# A Nanobody on a Bacterial Cyclic Nucleotide-Binding Domain

The target is a cyclic nucleotide-binding domain-containing protein from Bacteria; the sequence shown may be one domain of it. Such domains typically bind small cyclic nucleotides that act as cell signals.

Target sequence: DDKVAFLSAHPIFREIDRDALTQLCQYAKTRKFRKGAVVFSKGDPGDRLLLVMSGTVKIGVSAASGRSTIFNLVAAGALFGEIAFLDGSARTADAVANTACEILTFDKRDFLPFMQSQPVLLMKFIELLCQRLRWV

The binder is a nanobody, a single antibody domain that grips mainly through three loops, CDR1 to CDR3. Numbering runs sequentially along each chain.

Starting binder sequence: QVQLVESGGGLVQAGGSLRLSCAASGYPSESYTTGWYRQAPGKERELVAGILGALNRPYYADSVKGRFTISRDNAKNTVYLQMNSLKPEDTAVYYCAAINIFVGRNFYWGQGTQVTVSS

Backbone model:
């Protein structure tokens, strides 16, 4: 399974037992987006965590005029959508495919119990959040 | 600080081959995705190929699959793009780009190298 191979070598997930990753991947969905497609919009429910498998995604906001402000770019290997996912809030920005991309999505209902059962994953998420806080 | 220097561009006949190199400094491969992008006159910059350093996992635009191969030499901190069966529509400036997979923000870009494929 391409999803299991991807996660088993990924820096955040690679310390998790392969049998556990196989179970997680049963809940994961791969979505393909063309350049310019909206992955999610500001205000949407934060009910999914996203992982870029290929391509790039712009994180930002668009004005009514059509102008946009880019807050961040994420590429293959990057997790995103984590803020609304973790704190239960609405999405704080738009996510738009910057290139054609493949994105692995995890529903909160499946991923959160999995993460709670895997203390090493919790620690990796904390480390990720710390890195992002220091960067801001 | 991350620095990227491309080389290997040039003029080649259709059906020919070129190998682009992107010499990098200041980035650990595990934390970055590195890729090749191209921009033809009058067109937007587009992804050609990328490689996720931690996984050594390549990915390609549909237009180049089977013809181009991206690879990485960790000892030289260099990413290569082997371009075979070149077509005139591959003519573009080719840019190396790298981005941190944990933090994101913006790509670091090289200066670009011109590839011209004559028919």
């Amino acid at each position: 399974d391409d999803k299991v191979a991807f996660l088993s070598a990924h820096p955040i997930f690679r310390e998790i037992d392969r049998d556990a990753l196989t179970q997680l991947c049963q809940y994961a969905k791969t979505r393909k987006f063309r350049k310019g497609a909206v992955v999610f919009s500001k205000g949407d429910p934060g009910d999914r965590l996203l992982l870029v498998m290929s391509g790039t995604v712009k994180i930002g906001v668009s004005a009514a005029s059509g102008r946009s402000t880019i807050f961040n770019l994420v590429a293959a290997g990057a997790l995103f959508g984590e803020i609304a996912f973790l704190d239960g809030s609405a999405r704080t920005a738009d996510a738009v495919a910057n290139t054609a991309c493949e994105i692995l999505t995890f529903d909160k209902r499946d991923f959160l119990p999995f993460m709670q059962s895997q203390p090493v994953l919790l620690m990796k998420f904390i480390e990720l959040l710390c890195q992002r806080l220091r960067w801001v | 600080q991350v620095q990227l220097v491309e080389s290997g561009g040039g003029l080649v006949q259709a059906g020919g081959s070129l190998r682009l190199s992107c010499a990098a400094s200041g980035y650990p491969s595990e934390s970055y995705t590195t890729g090749w992008y191209r921009q033809a006159p009058g067109k937007e910059r587009e992804l050609v190929a990328g490689i996720l350093g931690a996984l050594n996992r390549p990915y390609y635009a549909d237009s180049v699959k089977g013809r181009f191969t991206i690879s990485r030499d960790n000892a030289k901190n260099t990413v290569y793009l082997q371009m075979n069966s070149l077509k005139p529509e591959d003519t573009a400036v080719y840019y190396c780009a790298a981005i941190n997979i944990f933090v994101g923000r913006n790509f670091y870009w090289g200066q670009g190298t011109q590839v011209t494929v004559s028919s």

The site on the target is largely apolar, with charges at its edges. F6 and A9 lie on one helix, followed by a loop holding H10, P11 and I12. Strands contribute M53, S54 and the run from N72 to L79, while a later helix presents L128, Q131, R132 and W135. D2, R14 and K35 offer charge. The structures and binding effects described here are reasonable guesses computed by a structure prediction model; none was measured.

## R57K + R105T

Following R57K + R105T, binding to the target was predicted to be greatly reduced, and the working design stayed as it was. In CDR2, the binder's R57 had formed a salt bridge with target D2, lain against F6 and hydrogen-bonded to the backbone of M53. In CDR3, R105 had packed on W135, with backbone hydrogen bonds to N72 and L73. The mutant could not be placed reliably, so its contacts are unknown. Lysine keeps the positive charge of arginine, so charge alone does not explain the drop, and the two substitutions cannot be separated.

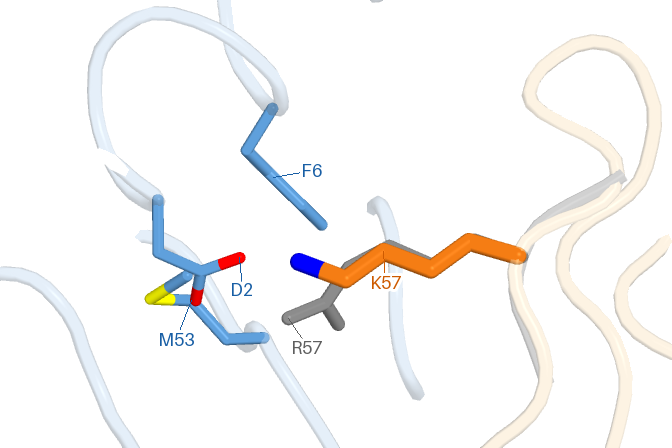
R57K beside target residues D2, F6 and M53, modelled on the earlier pose, with the old side chain gray, the new one orange and the target's residues blue. The close-ups each come from a single predicted structure, whose polar contacts are dashed; the text counts only contacts that most of the models share.

## V103P + F107Y

The flag on V103P + F107Y was a possible affinity loss, predicted to be large, so neither change was kept. Both residues belong to CDR3. V103 had packed on target Q131 and W135 and made a backbone hydrogen bond to N72; F107 had packed on T56 and L73. No dependable pose emerged for the mutant. Proline has no backbone N–H to donate and is rigid, which may have disturbed the loop, but the pair leaves the share of F107Y open.

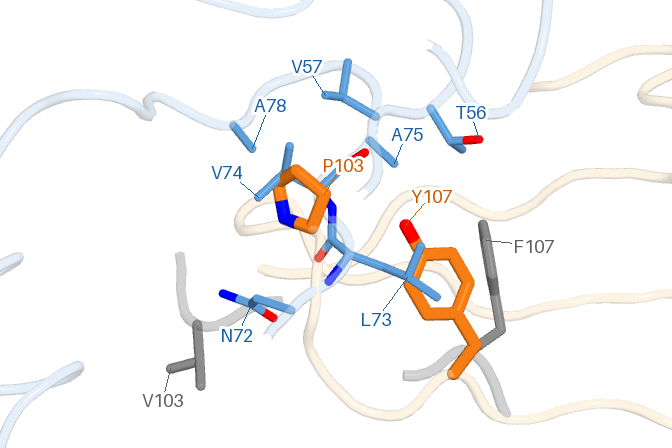
V103P and F107Y modelled on the earlier pose, near target residues N72, L73, T56 and A75.

## R105G

Here is the takeaway for R105G: binding was predicted to improve, and glycine entered the working design. The arginine side chain had packed on target W135, and that contact disappeared. The backbone hydrogen bonds from position 105 to N72 and L73 remained, since they never depended on the side chain. Perhaps holding a long, flexible side chain in place had cost more than its packing returned.

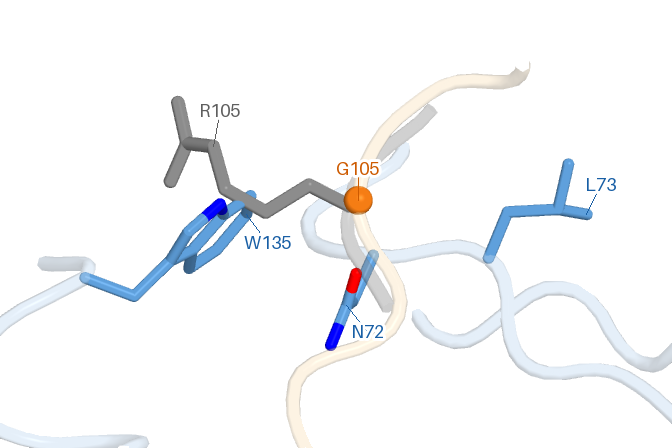
R105G near target residues N72, L73 and W135.

## T33D + L52G

For T33D + L52G, the modelled call was much worse, and the working design was unchanged. T33, in CDR1, had used its side chain to hydrogen-bond to the backbone of target A76. L52, in CDR2, had packed on F6, A76 and G77. The mutant's pose was too uncertain to interpret. Glycine removes all the apolar bulk of leucine, and aspartate brings a charge to a largely apolar area; either could have hurt.

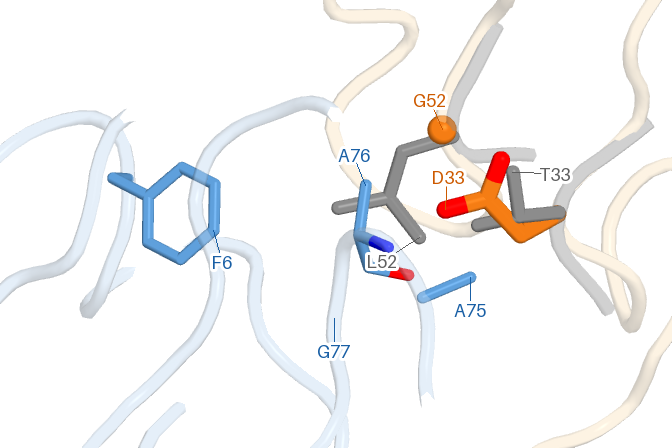
T33D and L52G modelled on the earlier pose, near target residues F6, A75, A76 and G77.

## I101V

Following I101V, binding to the target was predicted to be greatly reduced, and isoleucine stayed. I101, in CDR3, had packed on target P11 and G77; valine kept G77 but lost P11. Nearby, the binder's V103 also lost its contact with R132. Valine is smaller, so it probably filled the space less well, though the lost contacts look modest beside so large a predicted drop.

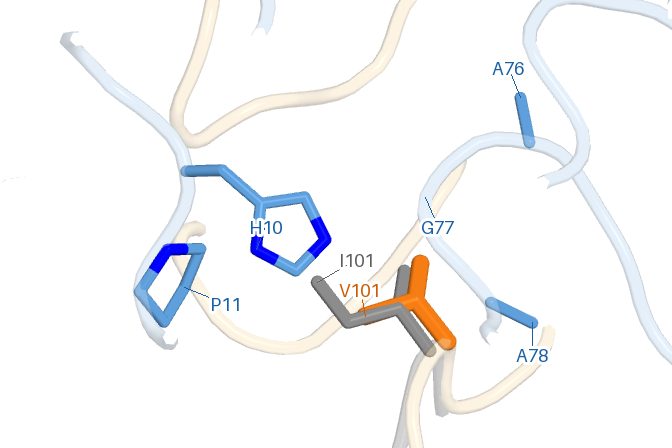
I101V among target residues P11, A76, G77 and A78.

## L52I

The flag on L52I was a possible affinity gain, and the predicted improvement carried isoleucine into the working design. This CDR2 residue packed on target F6, A76 and G77 both before and after. Elsewhere, I101 lost its contact with P11 and F102 its contact with I12. Leucine and isoleucine are equally apolar and have the same number of atoms, so only shape differs. The contacts do not explain the gain.

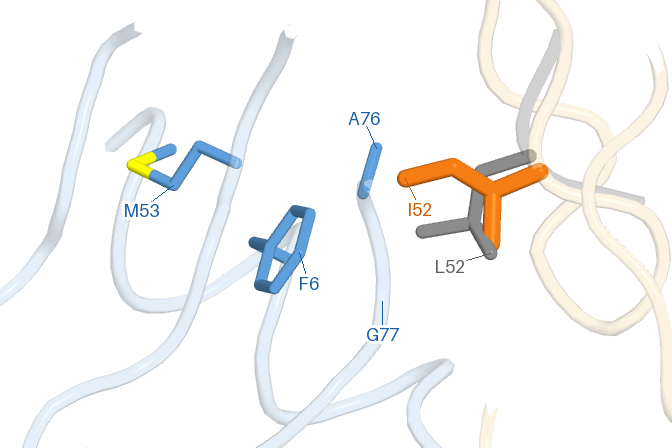
L52I against target residues F6, M53, A76 and G77.

## I52E

Here is the takeaway for I52E: binding was predicted to deteriorate sharply, and I52 was retained. Glutamate still touched target F6, A76 and G77. The binder's R57 even gained a salt bridge with target E102 and packing on M53, while L55 lost H10. The likely problem is chemical character: a negative charge is poorly suited to apolar neighbors, and touching the same residues does not make up for that.

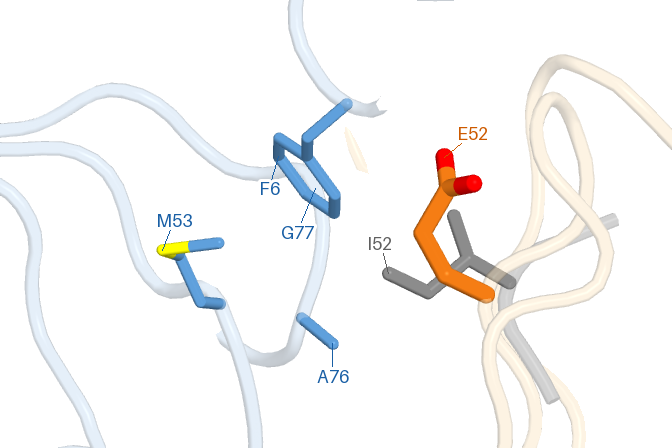
I52E facing target residues F6, M53, A76 and G77.

## Y59L + F102Y

For Y59L + F102Y, the computed call was much worse, and both aromatic residues of the working design stayed. In CDR2, Y59 had packed on target S54 and A76; leucine kept only S54. In CDR3, tyrosine at 102 preserved the contacts of phenylalanine with P11, L128 and Q131, along with the backbone hydrogen bond to R132. The binder's L47 also lost T99, and I52 lost G77. Leucine lacks an aromatic ring and tyrosine adds a polar hydroxyl, but the pair does not show which mattered.

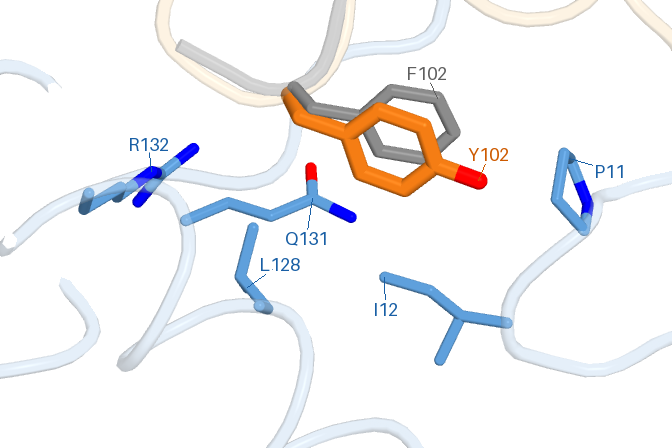
F102Y near target residues P11, I12, L128, Q131 and R132.

## L55S + I101M

Following L55S + I101M, binding to the target was predicted to be greatly reduced, and neither substitution was adopted. L55, in CDR2, had packed on target F6, A9 and H10, and I101 on G77. The mutant yielded no trustworthy pose. Serine is small and polar, a poor replacement for leucine among such neighbors, but the effect of methionine cannot be isolated here.

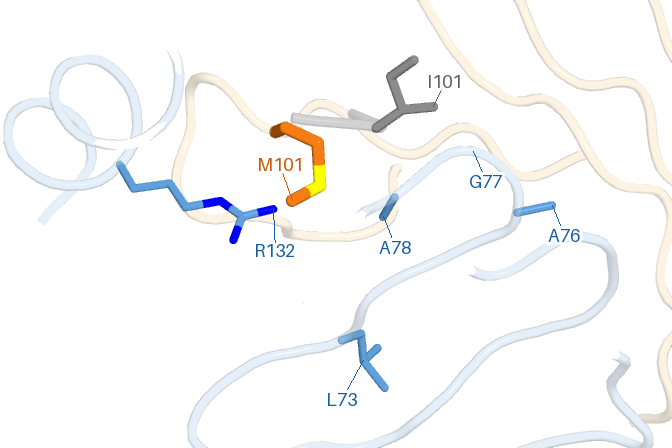
I101M modelled on the earlier pose, near target residues L73, A76, G77 and A78.

## I99P

The flag on I99P was a possible affinity loss, predicted to be large, and the working design kept I99. This CDR3 residue had packed on target L73; proline touched A75 instead, and the whole pose shifted. The binder's E30 lost its salt bridge with R14, while E44 exchanged K35 for K58. I52 also lost A76. A rigid proline may have redirected the loop, with effects well beyond its own position.

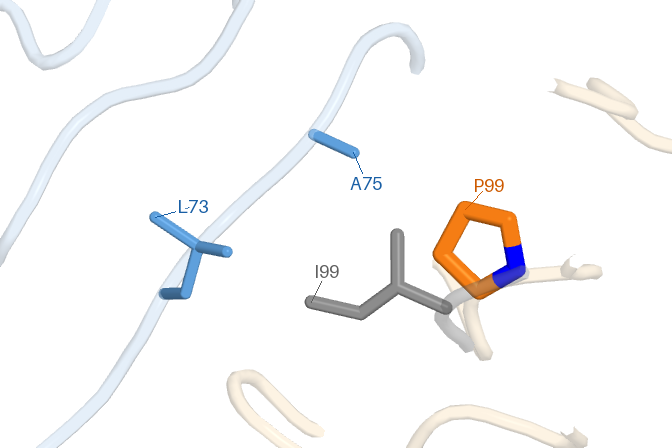
I99P near target residues L73 and A75.

## L55Y

Here is the takeaway for L55Y: binding was predicted to deteriorate greatly, so leucine remained. Tyrosine kept the contacts with target F6, A9 and H10 and added P11. By contacts alone this should have helped, so they do not explain the result. Tyrosine is bulkier and more polar than leucine, and accommodating it may have carried a cost that the contacts do not reveal.

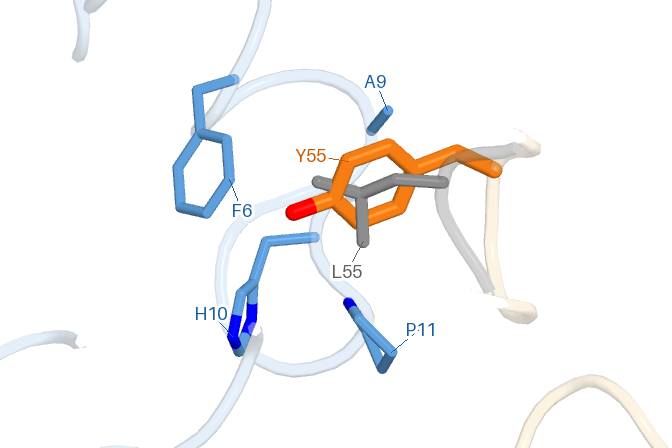
L55Y against target residues F6, A9, H10 and P11.

## V103E

For V103E, the modelled call was much worse, and V103 was kept. Valine had packed on target Q131, R132 and W135, with a backbone hydrogen bond to N72. The glutamate mutant had no reliable pose. Nearby R132 might seem an attractive partner for a negative charge, but any such benefit was evidently not enough in the prediction, perhaps because the charge had to give up water.

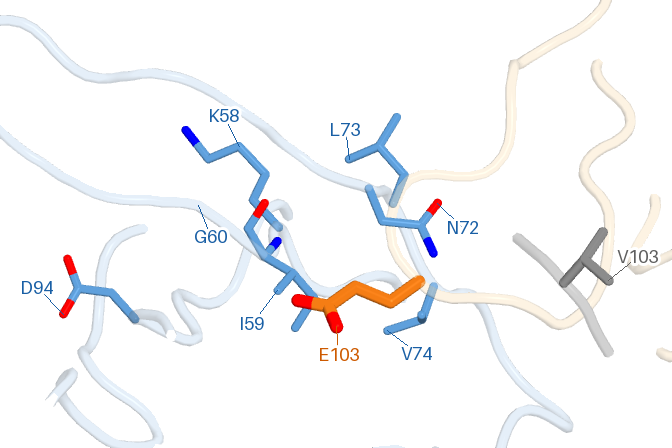
V103E modelled on the earlier pose, near target residues N72, L73, V74 and K58.

## I101V + N106V

Following I101V + N106V, binding to the target was predicted to be greatly reduced, and the working design did not change. I101 had packed on target G77, while N106, also in CDR3, made only slight contact with L73. The mutant's placement was unreliable. I101V alone had already been predicted to be costly, before position 52 became isoleucine, so it may account for much of this loss; N106V remains unresolved.

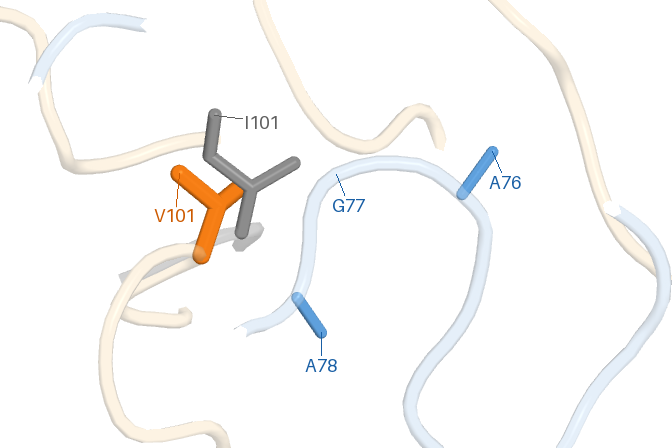
I101V near target residues A76, G77 and A78.

## G104P + N106K

The flag on G104P + N106K was a possible affinity gain, and the predicted improvement brought both substitutions into the working design. G104 and N106 had each touched the target only lightly. P104 now packed on N72, V74 and R132, and K106 on W135. The binder's T33 gained A75, Y59 gained G55, and the backbone of R45 gained a hydrogen bond to K35. In exchange, V103 and G105 lost backbone hydrogen bonds to N72, and V103 lost R132. The added side-chain surface may have outweighed those losses, but the credit belongs to the pair.

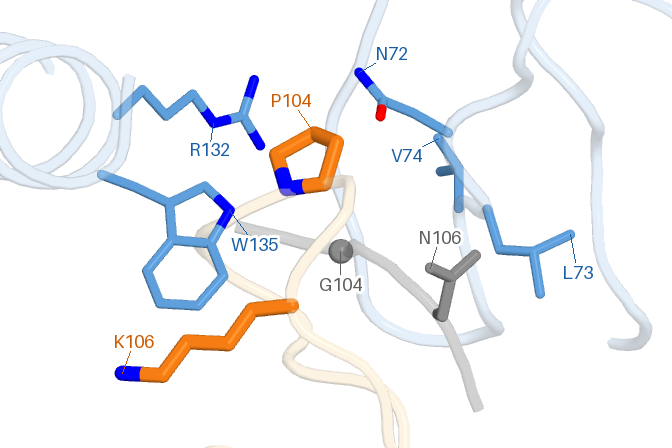
G104P and N106K near target residues N72, V74, R132 and W135.

## R57N + F102W

Here is the takeaway for R57N + F102W: binding was predicted to deteriorate greatly, and the working design kept R57 and F102. Asparagine still touched target F6 but, being uncharged, lost the salt bridge with D2. Tryptophan kept every contact of phenylalanine, with P11, I12, L128, Q131 and the backbone hydrogen bond to R132. T33 lost A75, I101 lost G77, and R45 lost its hydrogen bond to K35. The missing salt bridge is a plausible cause, though the bulk of tryptophan may also have contributed.

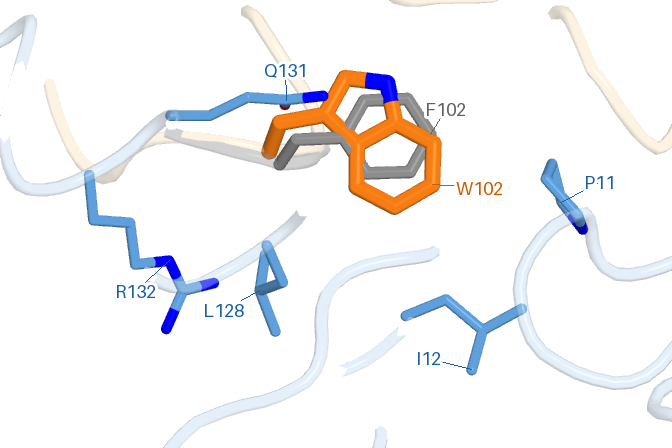
F102W among target residues P11, I12, L128, Q131 and R132.

## A54S + G105R

For A54S + G105R, the computed call was much worse, so A54 and G105 remained. In CDR2, serine kept the contact of alanine with target P11. In CDR3, arginine packed on W135 and hydrogen-bonded to its backbone, where glycine had made only slight contact. Meanwhile R45 lost its hydrogen bond to K35, I99 lost A75, and P104 lost N72. The new arginine may have disturbed its neighbors, in keeping with the predicted gain from R105G, but A54S was not tested separately.

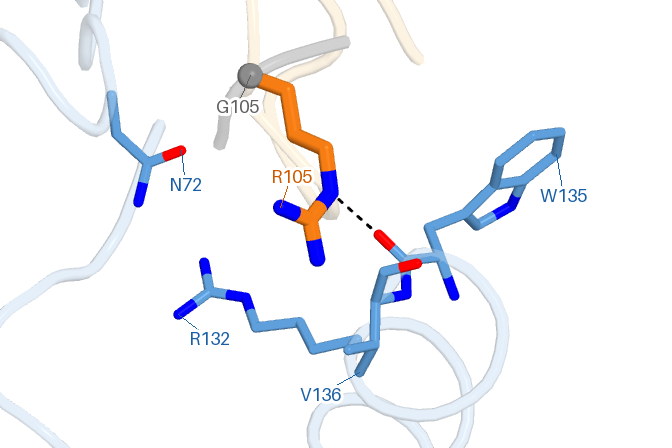
G105R near target residues N72, R132, W135 and V136.

## The best design

The best design overall was the working design carrying L52I, G104P, R105G and N106K. It was predicted to bind far better than the starting binder, and its modelled interface was confident.

Final binder sequence: QVQLVESGGGLVQAGGSLRLSCAASGYPSESYTTGWYRQAPGKERELVAGIIGALNRPYYADSVKGRFTISRDNAKNTVYLQMNSLKPEDTAVYYCAAINIFVPGKFYWGQGTQVTVSS

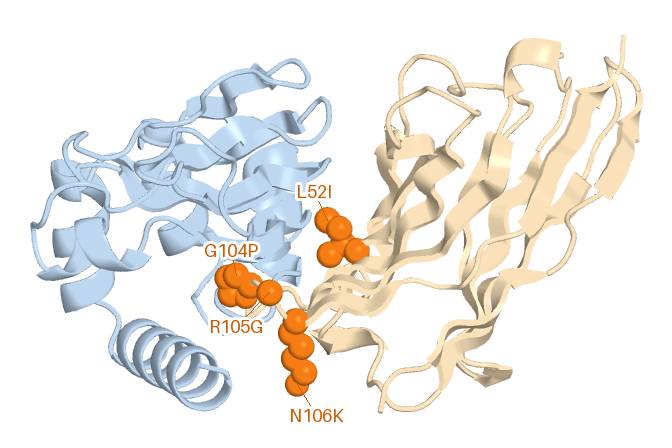
The whole final complex, with the target pale blue, the binder pale orange, and the side chains that differ from the start shown as orange spheres.

## What this target wants from a binder

The predictions favor compact, apolar side chains across the center of the site. Position 52 suits isoleucine, facing target F6, A76 and G77, and a negative charge there should be avoided. Position 55 favors leucine over the larger tyrosine. In CDR3, isoleucine is favored at 99 and 101, and valine at 103; proline at 99, valine at 101 and glutamate at 103 were each predicted to be costly on their own. F102 spans P11, I12, L128 and Q131, but its tyrosine and tryptophan replacements were tested only alongside other changes.

At the edges, charge appears useful where it has a partner: R57 with target D2, E30 with R14, and E44 with K35. The evidence for R57 comes only from paired substitutions, and the two glutamates were never varied. Y59 and T33 also look worth keeping, with the same caution about pairs.

Near W135, the predictions favor glycine at 105 over arginine, and the combination of proline at 104 with lysine at 106. The broader lesson is that contacts are an incomplete guide: several substitutions kept or added them and still fared far worse in the prediction. Size, shape and polarity deserve as much attention as the number of residues touched.